The target was a DUF4214 domain-containing protein from Thermotogales.

Target sequence: MEELKAIASACITDNRIYEIVYTISRMSEGDLQNFRSKVVGYFMARNSPEDMEAYKFYKIILEDENAKKVLELYEEIKNRKGQ

Starting nanobody, numbered sequentially along the chain: QVQLVESGGGLVQPGGSLRLSCAASGFSIGSSPNIMIGWFRQAPGQGLEAVAAILVSTGTKYYADSVKGRFTISRDNSKNTLYLQMNSLRAEDTAVYYCAAKEEDPYDPSTLKTYWGQGTLVTVSS

A model of the two together, with the target as the first chain:
């Protein structure tokens, strides 16, 4: 939950993060499973520190329905700030 | 310390089958939250290719396109052992196969630490 709130806050300040989360949230179950597998393969072949930060993000956002939960939190935060 | 020991390589005819094993110690392949474990191979004169992998925490599996439908990665948590079942083998599968594990470096959380087995040779030839 704290991790999802942090990502939701990042979506507010960085539209590129929002676009990634939105894209993942719209994937079918089959597409999501295929993408999860590609992420595992991609990071299995990589060793750089930049890859580690990206890996941690994708690990969180690809589990369960977390992309959708992040967008719900994003809208809650936006509504409070707009009010 | 993490150790990986491969076994099960050998000579096999095209169309045959072989099962590779990777005995792990120093971590649990069934419950370690940040480990990816899998198989790489290196054919003569070629670079390393990631063949198959599992993200331990979720069980999410990856297969290279060249082996999908023919190879199956699995694990036996009670023996702390990773397997690669290789079916319908082809000459181009000839390579040294390495078991590898990746985790967050416990001494430098900004890096992934990779642990390698010694390799086991698979030769597919009639």
């Amino acid at each position: 939950m704290e991790e999802l709130k942090a990502i939701a806050s990042a979506c507010i300040t960085d539209n590129r993060i929002y676009e990634i989360v939105y894209t993942i949230s719209r994937m079918s179950e089959g597409d999501l499973q295929n993408f999860r597998s590609k992420v595992v393969g991609y990071f299995m072949a990589r060793n750089s520190p930049e890859d580690m930060e990206a890996y941690k993000f994708y690990k969180i956002i690809l589990e369960d329905e977390n992309a959708k939960k992040v967008l719900e939190l994003y809208e809650e935060i936006k509504n409070r700030k707009g009010q | 310390q993490v150790q990986l020991v491969e076994s099960g390589g050998g000579l096999v005819q095209p169309g045959g089958s072989l099962r590779l094993s990777c005995a792990a110690s120093g971590f649990s392949i069934g419950s370690s939250p940040n480990i990816m474990i899998g198989w790489f191979r290196q054919a003569p004169g070629q670079g390393l290719e990631a063949v198959a992998a599992i993200l331990v925490s979720t069980g999410t599996k990856y297969y290279a396109d060249s082996v999908k439908g023919r190879f199956t990665i699995s694990r036996d948590n009670s023996k702390n052992t990773l397997y690669l079942q290789m079916n319908s083998l082809r000459a181009e599968d000839t390579a040294v196969y390495y078991c590898a594990a990746k985790e967050e470096d416990p001494y430098d959380p900004s890096t992934l630490k990779t642990y390698w087995g010694q390799g086991t040779l698979v030769t597919v030839s009639s």

All structures and binding outcomes described here were computed predictions, and none was measured experimentally.

Trial 1 introduced T60→S/S110→E into the binder, and modelled binding moved downward relative to the starting design, the initial parent sequence. In CDR2, T60 had rested against target R36 and V40, while S110 in CDR3 had only grazed target P49 and M52. The variant could not be placed reliably, so the cost of losing the threonine methyl group could not be separated from that of adding a negative charge.

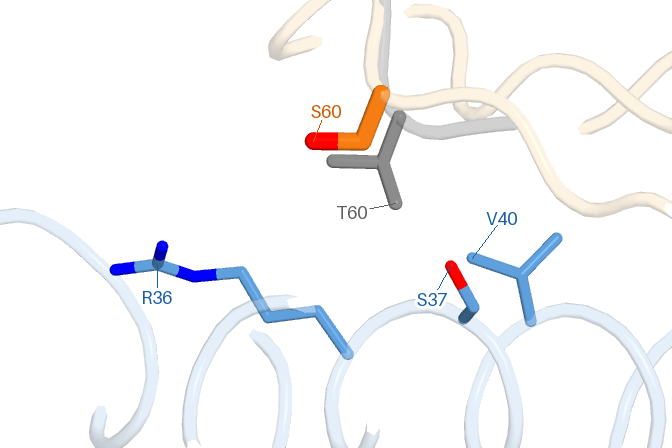
Binder T60→S beside target R36, S37 and V40, with the old side chain gray, the new one orange and target residues blue. The close-ups each come from a single predicted structure, whose polar contacts are dashed; the description keeps to bonds found in a majority of the models.

In trial 2, N34→L/I37→F/K102→Q appeared unfavorable to predicted binding. Binder N34, in CDR1, had hydrogen-bonded to target K59, and I37 had scarcely reached target M44. In CDR3, K102 had hydrogen-bonded to target N47 and the backbone of M44 and R46. No dependable pose emerged, but leucine cannot form side-chain hydrogen bonds, and the shorter, neutral glutamine may have replaced lysine poorly.

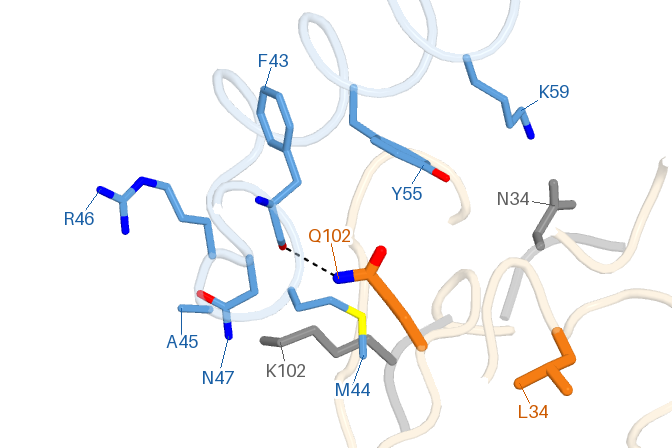
Binder K102→Q and N34→L with target M44, R46, N47 and K59.

The expected effect of M36→W/L55→M on affinity, in trial 3, was detrimental. Binder M36, in CDR1, had occupied a hydrophobic patch formed by target F43, M44 and Y55, whereas L55 in CDR2 made only marginal contact. Tryptophan may have been too bulky for this patch, although no reliable complex was available to show a clash.

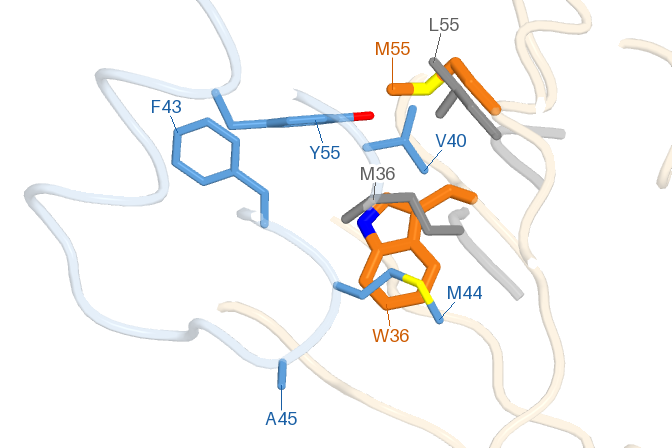
Binder M36→W/L55→M with target V40, F43, M44 and Y55.

With L55→M/Y62→Q/A100→L in trial 4, affinity was predicted to decrease. The ring of binder Y62, in CDR2, had covered S37, V40 and G41 on a target helix, while binder L55 and A100 had only brushed the target. A helical glycine leaves a flat surface suited to an aromatic ring, so glutamine plausibly gave up useful packing. The variant's placement remained uncertain.

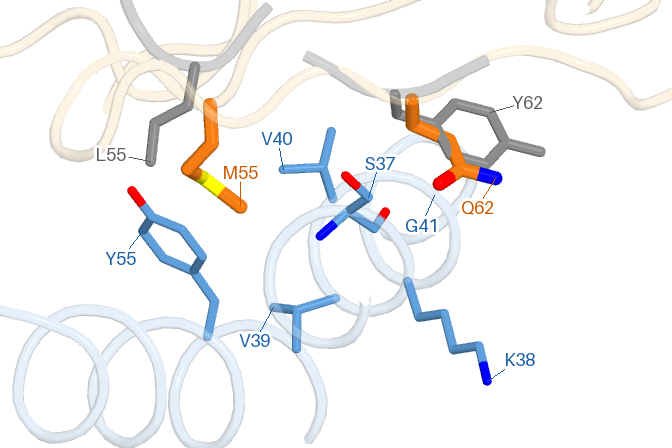
Binder Y62→Q and L55→M with target S37, V40, G41 and Y55.

Trial 5 compared E104→D/T114→V with the parent sequence, and the prediction was worse. In CDR3, E104 had lain against target M52 and K56, and T114 had hydrogen-bonded to target N47. Aspartate keeps the charge but shortens the reach, and valine keeps the shape but lacks the hydroxyl. Without a trustworthy pose, either remained a possible cause.

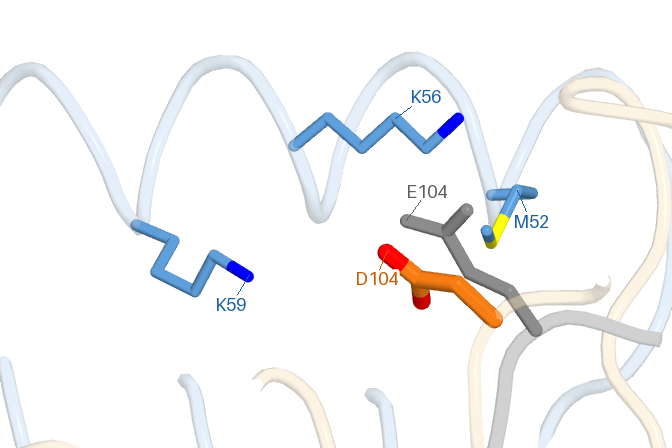
Binder E104→D with target M52, K56 and K59.

Binding after G38→R/L55→F/S57→G, in trial 6, was tentatively predicted to be reduced. All three binder residues had made only slight contact: G38 with target M44, L55 with target V40 and Y55, and S57 with target K59. The variant had no well-defined binding mode. A long, charged arginine may have been hard to accommodate in place of glycine, but its effect was not isolated.

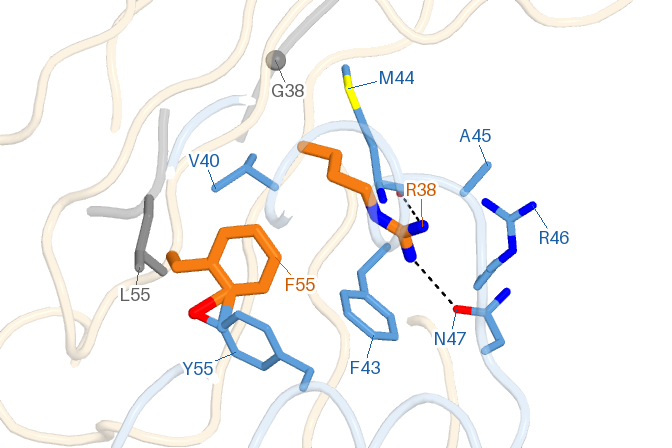
Binder L55→F and G38→R with target V40, M44 and Y55.

After T60→Y/K61→S in trial 7, modelled binding moved neither clearly up nor down, and the parent sequence was retained. Binder Y60 packed against target R36 and hydrogen-bonded to it but lacked threonine's contact with target V40, possibly an even exchange. Binder S61 preserved the hydrogen bond to target S37, as expected for an interaction made through the backbone.

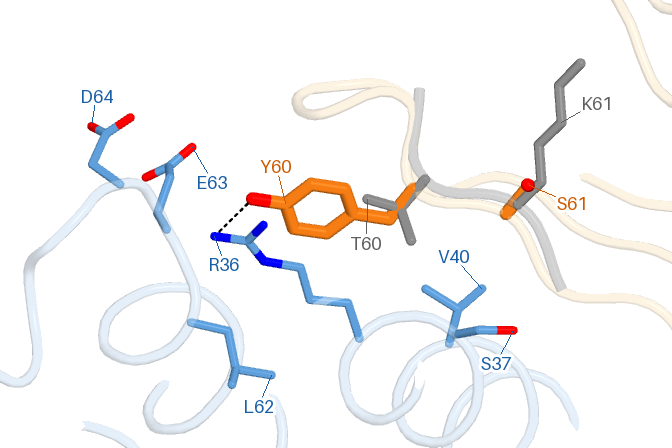
Binder T60→Y/K61→S with target R36, S37 and V40.

In trial 8, the single mutation M36→L appeared favorable to predicted binding. Binder L36 kept methionine's contacts with target F43, M44 and Y55 and also reached V40. The branched, less flexible leucine probably fitted this hydrophobic patch more closely without the bulk of the tryptophan tried earlier. This variant became the parent sequence.

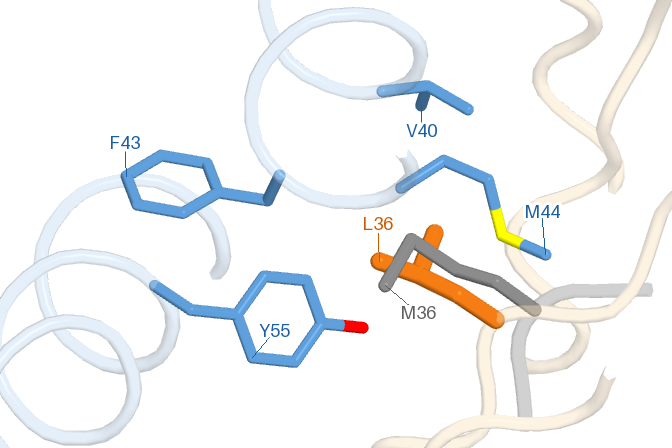
Binder M36→L with target V40, F43, M44 and Y55.

The expected effect of N34→D/S110→R on affinity, in trial 9, was beneficial. Binder D34 turned the hydrogen bond with target K59 into a salt bridge, and R110 packed against target P49, which serine had hardly touched. These gains apparently outweighed the loss of contacts between binder L55 and target Y55 and between binder T114 and target N47. Both mutations were carried forward, their separate contributions unresolved.

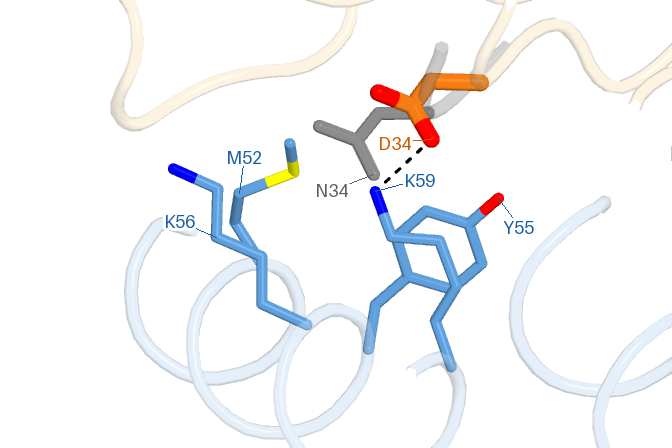
Binder N34→D with target M52, Y55, K56 and K59.

With D34→L/Y107→G/T114→S in trial 10, affinity was predicted to fall sharply. No reliable pose was obtained, but leucine could not have maintained the salt bridge from binder D34 to target K59. Binder Y107 had no persistent target contact and T114 only skimmed target N47, although glycine at 107 may also have loosened CDR3.

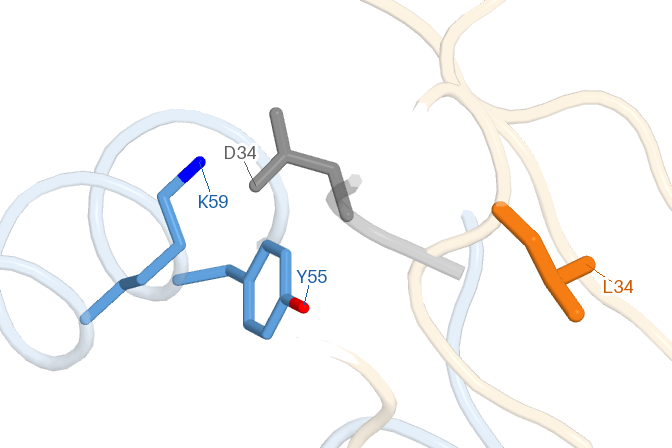
Binder D34→L, overlaid on the parent sequence's pose, with target Y55 and K59.

Trial 11 set A53→T/L55→G against the parent sequence and returned a worse prediction. In CDR2, A53 had packed against target M44, whereas T53 only grazed target V40. Binder G55 lost leucine's contact with V40. The pose shifted, bringing binder L36 onto target V40 and removing the packing of binder D34 against target K59. Added bulk at 53, the missing side chain at 55, or both may have unseated the binder.

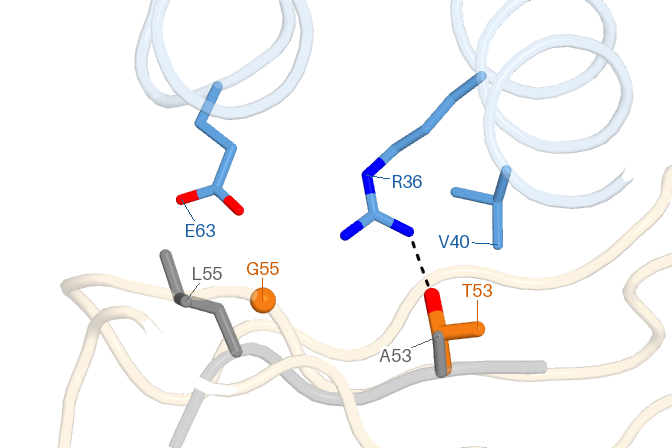
Binder A53→T/L55→G with target R36, V40 and E63, the earlier binder overlaid on the new pose.

Binding after E104→P/L112→Y, in trial 12, was tentatively predicted to be reduced. In CDR3, Y112 kept leucine's contact with target M52 and added target Y55, and binder T114 regained its hydrogen bond to target N47. However, binder P104 no longer engaged M52, and binder D34 lost its packing against target K59. The lost contacts or proline's backbone constraint may have masked any benefit from the ring.

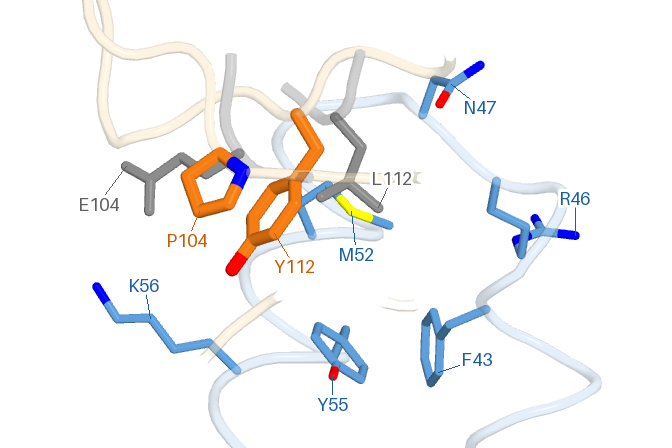
Binder E104→P/L112→Y with target M52, Y55 and K56.

After L112→T alone, in trial 13, modelled binding moved downward. Binder T112 still touched target M52 and gained a hydrogen bond to target N47. Elsewhere, packing was lost between binder L36 and target F43 and Y55, and between binder D34 and target K59. This suggested that a small polar residue at 112 supported the surrounding interface less well than leucine, despite the new bond.

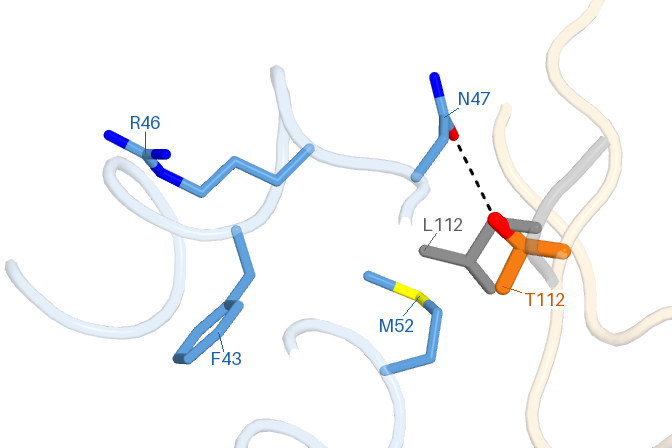
Binder L112→T with target F43, N47 and M52.

In trial 14, G38→R/K61→Q/L112→G appeared strongly unfavorable to predicted binding, and the complex could not be modelled with confidence. Glycine at binder position 112 removed the side chain that had met target M52, and arginine again introduced bulk and charge near target M44. These were likelier causes than the change at binder K61, whose backbone bond to target S37 had survived an earlier substitution.

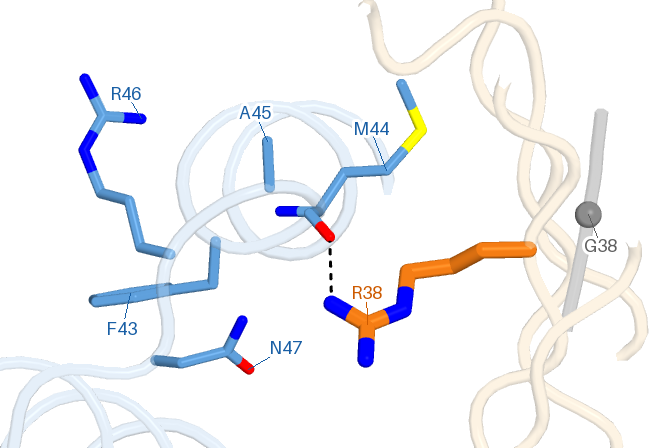
Binder G38→R with target F43, M44 and N47.

The expected effect of T60→L on affinity, in trial 15, was severely detrimental. Binder T60 had sat against target R36 and V40, and the leucine variant gave no credible pose. The contacts did not explain so large a loss. Size alone was an unlikely reason, because the larger tyrosine had been tolerated alongside K61→S in the starting design.

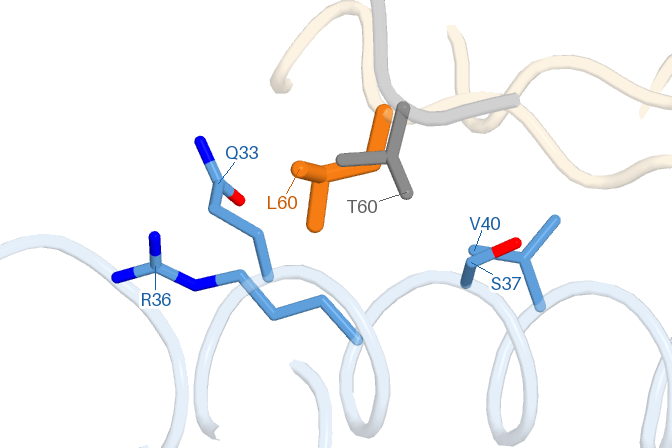
Binder T60→L with target Q33, R36, S37 and V40.

With A100→Y/Y107→S in trial 16, affinity was predicted to increase. Where alanine had scarcely reached target M44, binder Y100 packed against it and hydrogen-bonded to its backbone and to target N47. Binder L36 traded target F43 and Y55 for V40, binder A50 met target M44, and binder L55 replaced D34 in packing against target K59. Neither residue at binder position 107 made lasting contact, so Y100 was the more plausible contributor, though it was not tested alone. Both mutations entered the parent sequence.

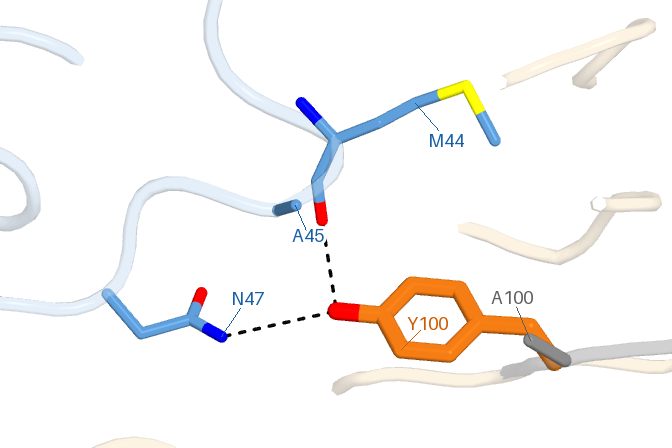
Binder A100→Y with target M44, A45 and N47.

Trial 17 compared L55→D/Y100→A/L112→F with that parent sequence, and the prediction was better. Binder D55 exchanged leucine's packing against target V40 and K59 for a salt bridge to K59, along with packing and a hydrogen bond to target Y55. Binder F112 spread across target F43, D51, M52 and Y55, where leucine had met N47 and M52, and binder L36 returned from target V40 to F43 and Y55. Restoring alanine removed the hydrogen bonds of binder Y100, but charge pairing and broader aromatic packing may together have more than compensated. All three mutations were retained.

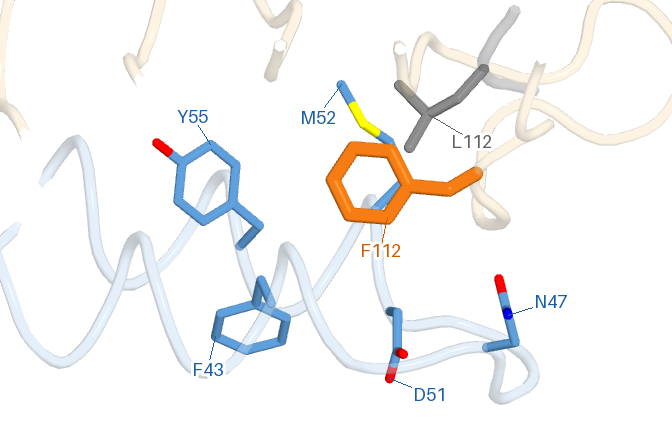
Binder L112→F with target F43, D51, M52 and Y55.

The best design overall came from trial 17 and differed from the start by N34→D/M36→L/L55→D/Y107→S/S110→R/L112→F. It was predicted to bind far better than the starting nanobody, with moderate confidence in the modelled interface.

Final sequence: QVQLVESGGGLVQPGGSLRLSCAASGFSIGSSPDILIGWFRQAPGQGLEAVAAIDVSTGTKYYADSVKGRFTISRDNSKNTLYLQMNSLRAEDTAVYYCAAKEEDPSDPRTFKTYWGQGTLVTVSS

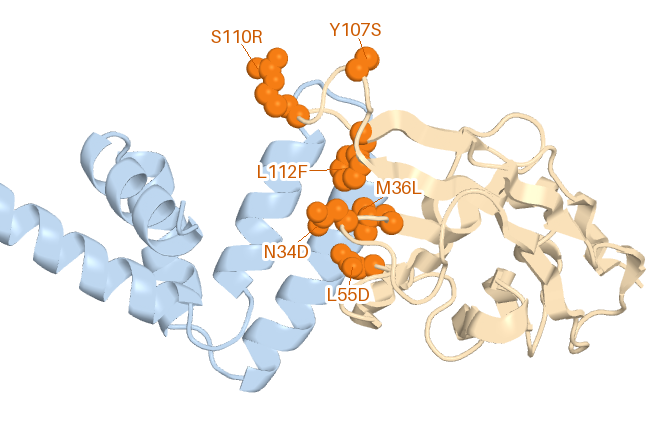
The whole final complex, with the target pale blue, the binder pale orange and side chains that differ from the start as orange spheres.

Overall, the predictions favored close hydrophobic packing over target F43, M44, M52 and Y55. The binder supplied it with leucine at 36, the only improvement isolated by a single mutation, and a large nonpolar residue at 112, phenylalanine in the best design. Binder A53 and framework F40 also met target M44, while binder T60 and the aromatic Y62 covered the helix around target V40.

Around this core, the predictions favored complementary charges and backbone hydrogen bonds. Aspartates at binder positions 34 and 55 paired with target K59, and binder E104 paired with target K56. Binder R110 formed a salt bridge with target E50 and backbone bonds with target E50 through E53, while binder K102 bonded to the target backbone at F43, M44 and R46.

The predictions argued most directly against leucine at binder position 60 and threonine at 112. On evidence from combined mutations only, they also disfavored leucine at 34, tryptophan at 36, arginine at 38, glycine at 112 and the tested replacements of binder A53, Y62, K102 and E104.